The target is a DUF6416 domain-containing protein from Actinoallomurus, possibly a single domain of the full protein.

Target sequence: MILTDDDPMWSRESGGHEGPDWGPDDRELAATQDQLPMGTYLIHKVLVDHPGQMLSVPELIELTGKRFKNAQAVAGTLQGYSAWCKQHDRILPFSWWAGRNGQPTQYAMKPRVAALFRDARNDG

Starting nanobody (VHH), numbered sequentially along the chain: QVQLVESGGGLVQPGRSLRLSCAASGYTLSNYDLAWYRQAPGKQRELVASIDTDGSTKYADSVKGRFTISRDNGKNTVYLQMNSLKPEDTAVYYCNVIPPGYWGQGTQVTVSS

Predicted complex (target, then binder):
């Protein structure tokens, strides 16, 4: 499922995002995405390159070329965002939906945020 | 390899208290923002409480003043103290890192008169 920036699903995310959001004036901050740990950057790149697309953990593993062994490796790798976001006083640049009745978590980056990071890439 | 195991759930009467625990192996929890979530039958899993690496906490409005999240980095454990329990708190409770990845089985809390 691919979400536009104004899709109602964004208001139904599972939450945990409080603080300054990534905005159109954050290009210099977004350019620091190359400071993310290598594994975190691989997942970040997938989210940026699939704007608005809701991706599960198995899909993230597949789209990173199966570089992660399992869901716990993905979860641990996603922690690489936390220090970087805190250093720059920004919330996580993506949302998640915890699912229902034990269904897998899905993650997505709003198209406007993905465009910010894509436009801020130094070398792609 | 890496797991979070929830415990401490049970059946209790309204107004009573429970303390949930989440023990980690393979994580050093002091490096992670942590949360408790809950899922009632037929509903989405929702955030209940979170605690960041600096100790700052956030709570869902429905639990503010009644629930307290805490962490003990020496025991590699996160807790949810649940006071003044209501039937509406009935759910399976899960802990996870933020952002979450893999979900465990959780621990059932049932509040019934």

Every structure and outcome here reflects a computational prediction of the interface, and none is a laboratory measurement.

Introduced into the binder, N31Q/P100M gives a predicted affinity that is compromised. The swaps lengthen an amide side chain in CDR1 and replace a rigid CDR3 proline with flexible methionine. Neither the starting design nor the mutant docks convincingly, so contacts cannot explain the decline. The starting design remains the running best.

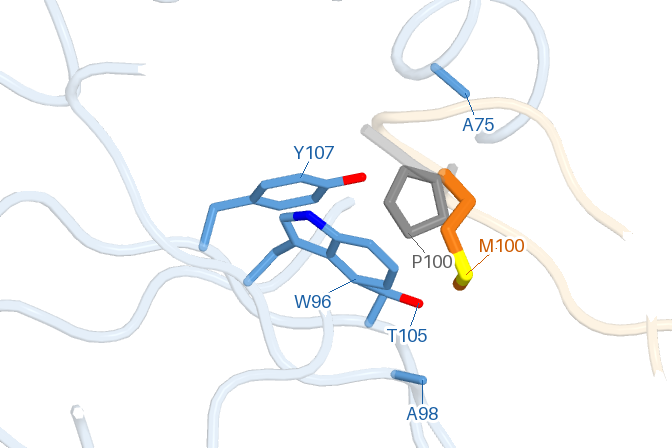
P100M near target Trp96, Thr105 and Tyr107, with the old side chain gray, the new one orange and target residues blue, as in all close-ups. In every panel, a dashed line is a polar contact in that particular model; the text counts only contacts that most of the models share.

With K58R/G101L in place, the binder is predicted to outperform the running best. A well-defined pose now emerges, with Arg58 in CDR2 against the target's Glu18. Leu101 in CDR3 lies on the target's helical Val57, Ala71 and Ala75, and its backbone hydrogen-bonds to target Thr105. Leucine plausibly covers a nonpolar patch that glycine cannot, and arginine suits an acidic neighbor, although their contributions are not separable. Both swaps are carried forward.

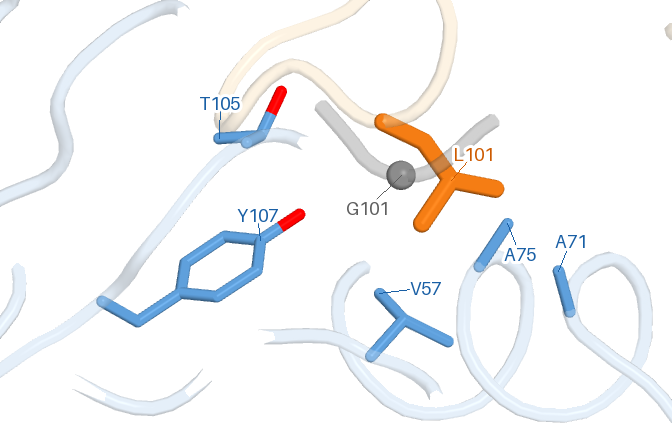
G101L with target Val57, Ala71, Ala75 and Thr105.

Under P99G, computed affinity for the target goes down sharply. In the running best, Pro99 of CDR3 nestles against the target's Leu78, Leu92, Phe94 and Trp96, whereas the mutant has no reliable placement. Glycine removes the ring that meets this hydrophobic cluster and probably loosens the loop as well.

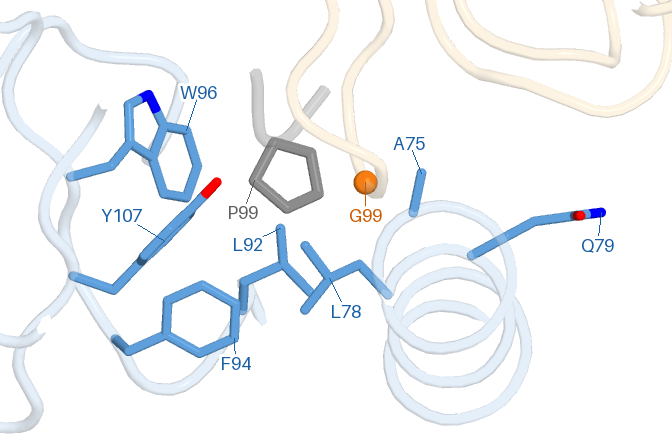
P99G overlaid on the earlier pose, with target Leu78, Leu92, Phe94 and Trp96.

Y32E appears highly detrimental to predicted binding. Tyr32 in CDR1 rests against the target's helical Gln79, and with glutamate the model no longer settles on a pose. A carboxylate may be costly to shield from water along this uncharged stretch of helix.

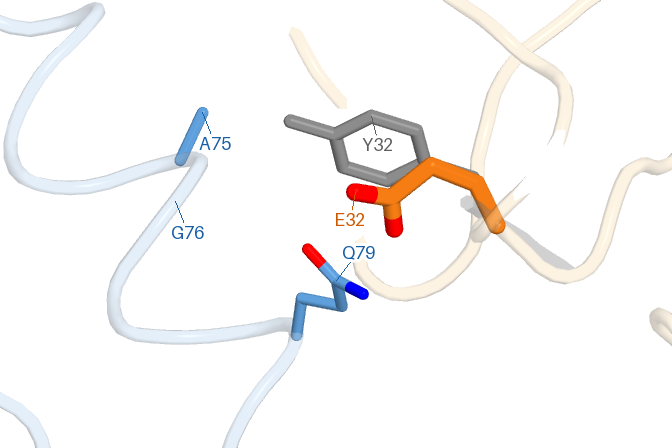
Y32E overlaid on the earlier pose, with target Ala75, Gly76 and Gln79.

In terms of modelled binding, P100S makes the binder far inferior to the running best. Pro100 touches the target's strand residue Trp96 and hydrogen-bonds through its backbone to target Tyr107, while the mutant's position is uncertain. Serine can offer the same carbonyl, so the loss more likely reflects proline's nonpolar ring and the backbone shape it enforces.

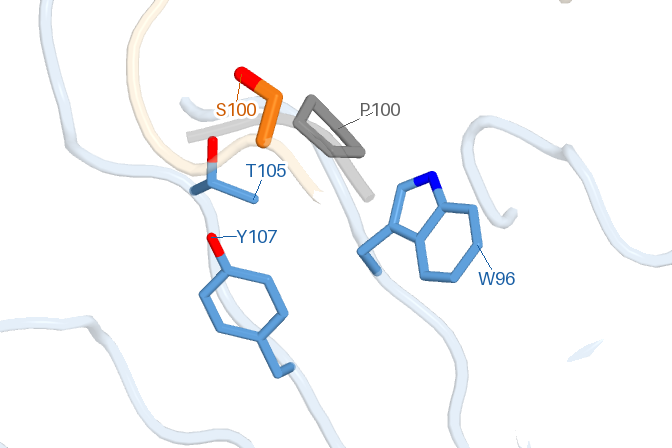
P100S overlaid on the earlier pose, with target Trp96, Thr105 and Tyr107.

The Y32F/L101D mutant is compared with the running best, and its predicted binding is judged much worse. No dependable pose remains. Phenylalanine removes only the hydroxyl of the tyrosine beside target Gln79, whereas aspartate brings a charge to the site formed by target Val57, Ala71 and Ala75. The latter is the likelier cause on chemical grounds, but the pairing leaves this open.

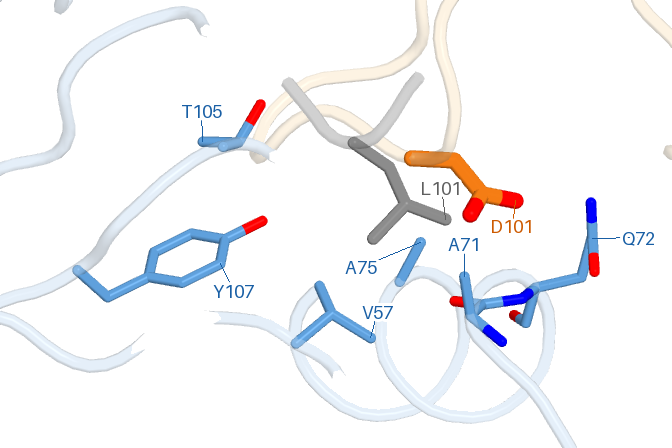
L101D with target Val57, Ala71, Ala75 and Thr105.

Introduced into the binder, N31Y/P100L gives an expected affinity that is severely compromised. Asn31 only grazes target Gln79, while Pro100 engages target Trp96 and Tyr107, and the mutant cannot be placed with confidence. Leucine preserves nonpolar character, so the result fits a need for proline's geometry, though the bulky Tyr31 could also be responsible.

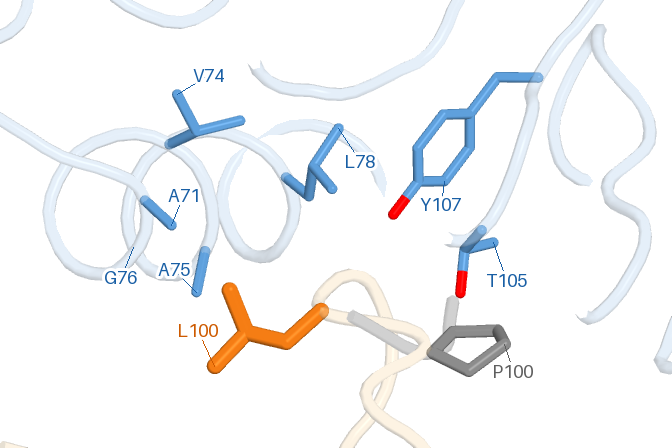
P100L overlaid on the earlier pose, with target Ala75, Leu78, Thr105 and Tyr107.

With P99Y in place, the binder is predicted to underperform the running best by a wide margin. The proline's fit against target Leu78, Leu92, Phe94 and Trp96 gives way to an unresolved pose. An aromatic ring might seem suited to these neighbors, but tyrosine is probably too large for the space and lacks proline's backbone constraint.

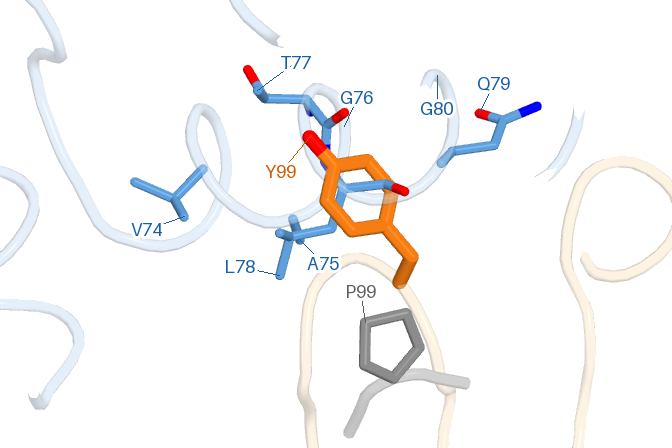
P99Y overlaid on the earlier pose, with target Ala75, Leu78 and Gln79.

Under P99K, modelled affinity for the target drops steeply. The mutant again finds no clear docking position. Lysine would bring a long, charged chain to the target's hydrophobic cluster around Leu78 and Leu92. Taken with glycine and tyrosine, it suggests that this site favors something compact, rigid and nonpolar.

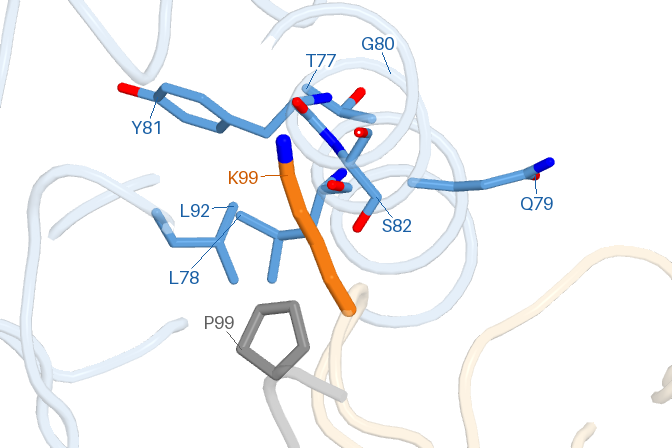
P99K overlaid on the earlier pose, with target Leu78, Gln79, Ser82 and Leu92.

P100G/L101R appears strongly detrimental to computed binding. Pro100 and Leu101 link CDR3 to the target's Trp96, Thr105 and Tyr107 and to its patch around Val57, and without them the pose is ill-defined. Either added flexibility or a large cation on a nonpolar surface could account for this.

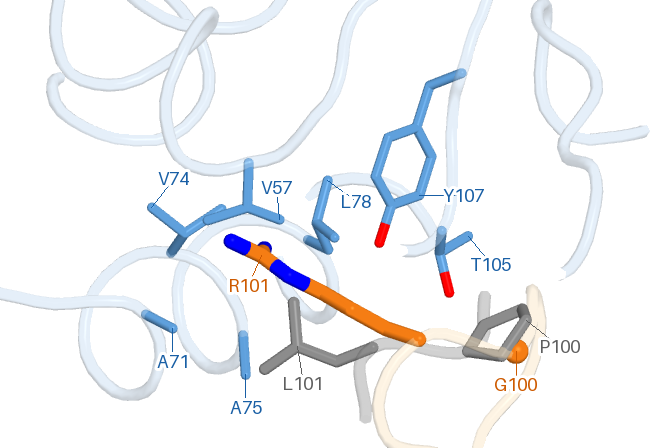
P100G/L101R overlaid on the earlier pose, with target Val57, Ala71, Ala75, Thr105 and Tyr107.

In terms of predicted binding, N31H/I98L makes the binder far superior to the running best. His31 brushes target Gln79 much as asparagine does. In CDR3, Ile98 makes only marginal contact with target Ser82, whereas Leu98 forms a backbone hydrogen bond to Gln79. Elsewhere, framework Tyr37 gains hydrogen bonds to the target's Gly15 backbone and Trp96, and CDR3 Tyr102 reaches target Val57. Moving the side-chain branch away from the backbone at position 98 may let the binder seat more closely, but neither swap is tested alone. Both join the running best.

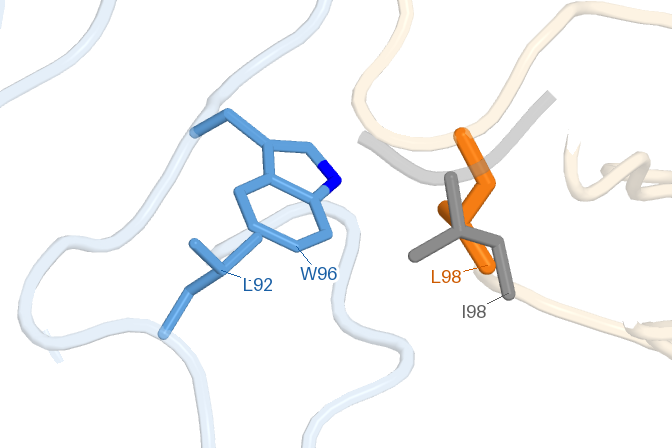
I98L with target Leu92 and Trp96.

The Y27F/L101P mutant is set against the running best, and its computed binding is judged much worse. Tyr27 in CDR1 leans on target Gln72. Leu101 now covers target Val57, Ala71, Val74 and Ala75 and pairs backbone to backbone with Thr105. The mutant has no trustworthy pose. Proline lacks an amide hydrogen and leucine's reach, so it could disturb both the pairing and the packing, although the missing Tyr27 hydroxyl may contribute.

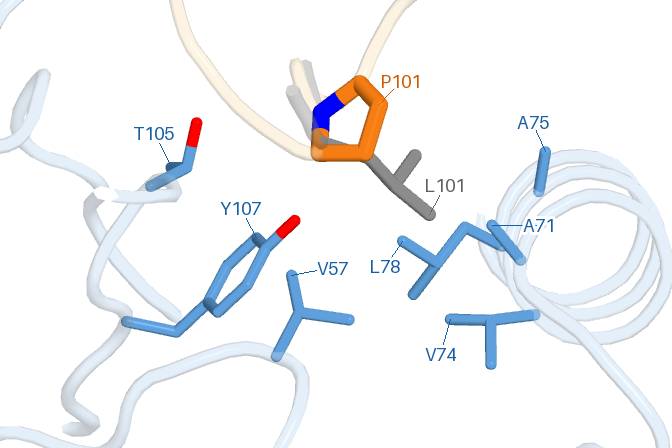
L101P overlaid on the earlier pose, with target Val57, Ala71, Val74, Ala75 and Thr105.

Introduced into the binder, L101H gives a predicted affinity that is greatly compromised. The binder still docks, with His101 on target Val57, Ala71 and Ala75. New hydrogen bonds join His101 to the Ala71 backbone and the binder's Asp33 to target Gln79. However, His101 loses the Val74 contact and the backbone-to-backbone bond with Thr105, and the binder's Tyr102 leaves Val57. Added polar bonds apparently do not compensate for leucine's aliphatic fit.

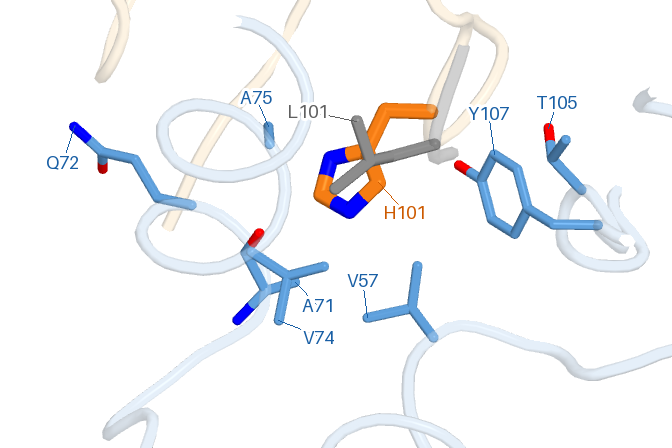
L101H with target Val57, Ala71, Val74, Ala75 and Thr105.

With R58I/Y102I in place, the binder is expected to fall far short of the running best. Arg58 is by now only lightly in touch with target Glu18, while Tyr102 spreads across target Val57, Ala71 and Pro104. The mutant's placement is unreliable. Isoleucine may be too short to replace that aromatic surface, and the loss of positive charge near Glu18 may also matter.

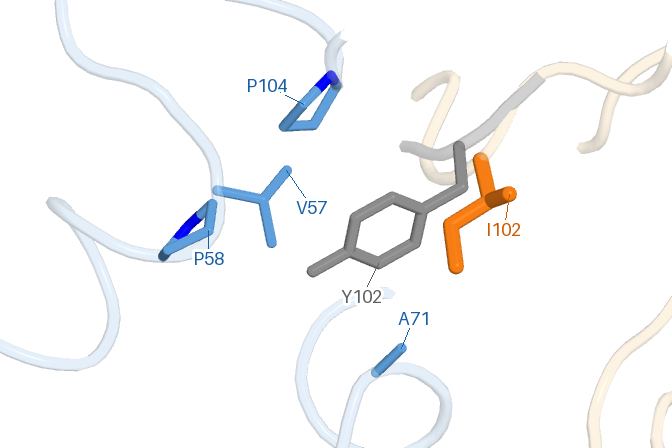
Y102I overlaid on the earlier pose, with target Val57, Pro58, Ala71 and Pro104.

Under D33S/L98F, computed affinity for the target goes down markedly. Both positions keep their backbone hydrogen bonds to target Gln79, and Phe98 adds contact with target Trp96. Serine, however, gives up the salt bridge from Asp33 in CDR1 to target Lys86, and the binder's Tyr37 loses its hold on target Ser14, Gly15 and Trp96. The larger ring may displace Tyr37, but this cannot be disentangled from the lost charge pair.

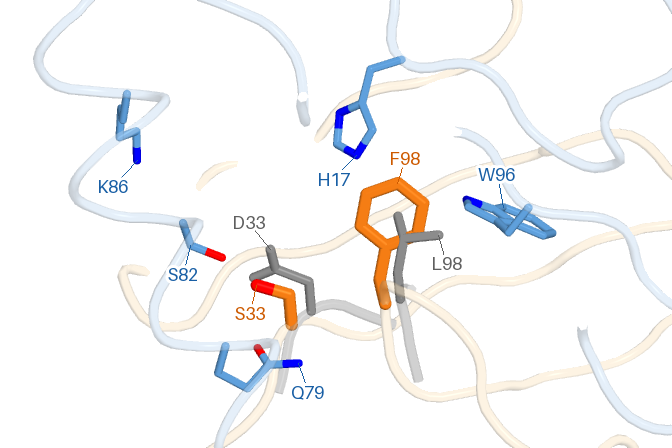
D33S/L98F with target Gln79, Ser82, Lys86 and Trp96.

Y32I appears beneficial to predicted binding. Tyr32 presses against target Ala75 and Gln79, whereas Ile32 only skims these and Gln72. Nearby, the binder's Val2 shifts from target Gln72 to Ala71, Tyr27 gains contact with Ala71, and the Thr28 backbone hydrogen-bonds to Gln72. A smaller side chain that, unlike glutamate, is uncharged seems to let CDR1 settle along the helix. The swap is carried forward.

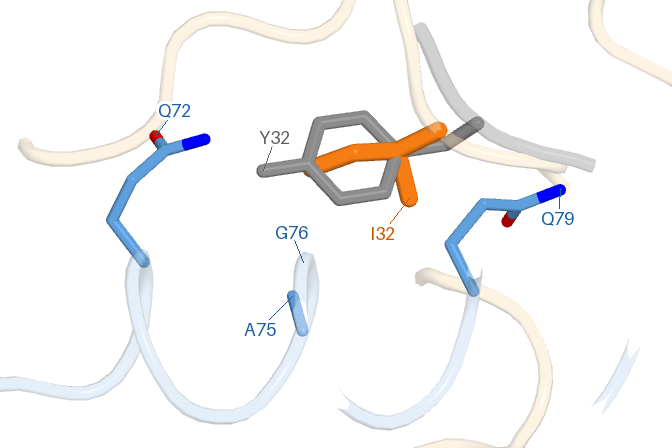
Y32I with target Gln72, Ala75 and Gln79.

In terms of modelled binding, T28N/P100G makes the binder far inferior to the running best. The Thr28 backbone bonds to target Gln72, while Pro100 rests on target Trp96 and Thr105 and makes backbone hydrogen bonds to Thr105 and Tyr107. No convincing pose survives the swaps. Asparagine could in principle keep the Gln72 bond, so suspicion falls on glycine, consistent with the other replacements of Pro100, though it is not isolated here.

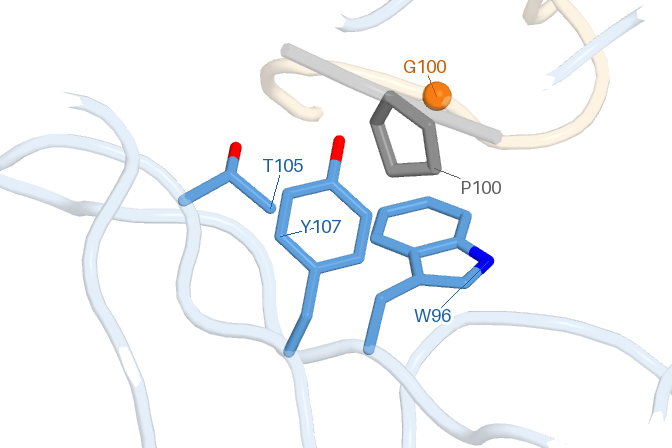
P100G with target Trp96, Thr105 and Tyr107.

The best design overall carries N31H/Y32I/K58R/I98L/G101L. It has a confidently modelled interface and is predicted to bind far better than the starting nanobody.

Final sequence: QVQLVESGGGLVQPGRSLRLSCAASGYTLSHIDLAWYRQAPGKQRELVASIDTDGSTRYADSVKGRFTISRDNGKNTVYLQMNSLKPEDTAVYYCNVLPPLYWGQGTQVTVSS

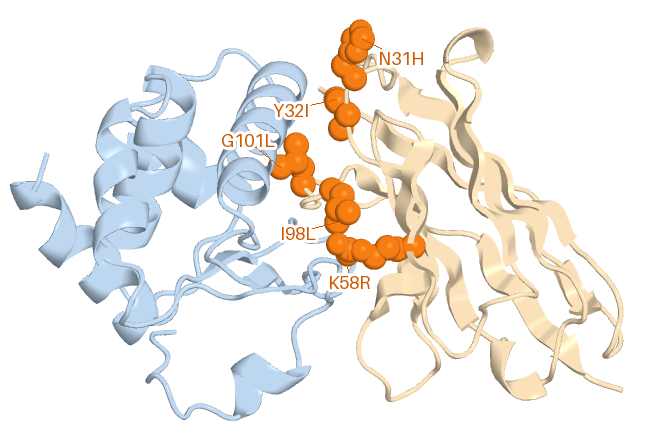
The final complex, with the target pale blue, the binder pale orange and side chains that differ from the start as orange spheres.

For this target, the predictions favor a rigid, nonpolar CDR3. Pro99 fits the target's Leu78, Leu92, Phe94 and Trp96, and Pro100 lies on Trp96 with its backbone bonded to Thr105 and Tyr107. Position 101 calls for an aliphatic side chain such as leucine, covering target Val57, Ala71, Val74 and Ala75 while its backbone pairs with Thr105. Aromatic Tyr102 extends that coverage to target Pro58 and Pro104. Leucine at 98, which ends up against target Gly16, is preferred, although the evidence comes only from paired swaps.

Around this core, the predictions favor a modest nonpolar residue at binder position 32, with Tyr27 and Thr28 beside target Ala71 and Gln72. In the final model, the binder's acidic Asp33 and Asp52 pair with target Lys86, and basic Arg58 pairs with Glu18. The framework also takes part, with Tyr37 hydrogen-bonded to target Gly15 and Trp96, Arg45 and Leu47 to Ser14 through their backbones, and Trp103 to Thr105.

The predictions disfavor replacing either proline, placing a polar or charged residue or proline at 101, and putting glutamate at 32. Paired swaps also caution against phenylalanine at 98 and against removing Asp33, Arg58 or Tyr102. An extra hydrogen bond or contact is not expected to help when it costs the packing and backbone bonds already in place.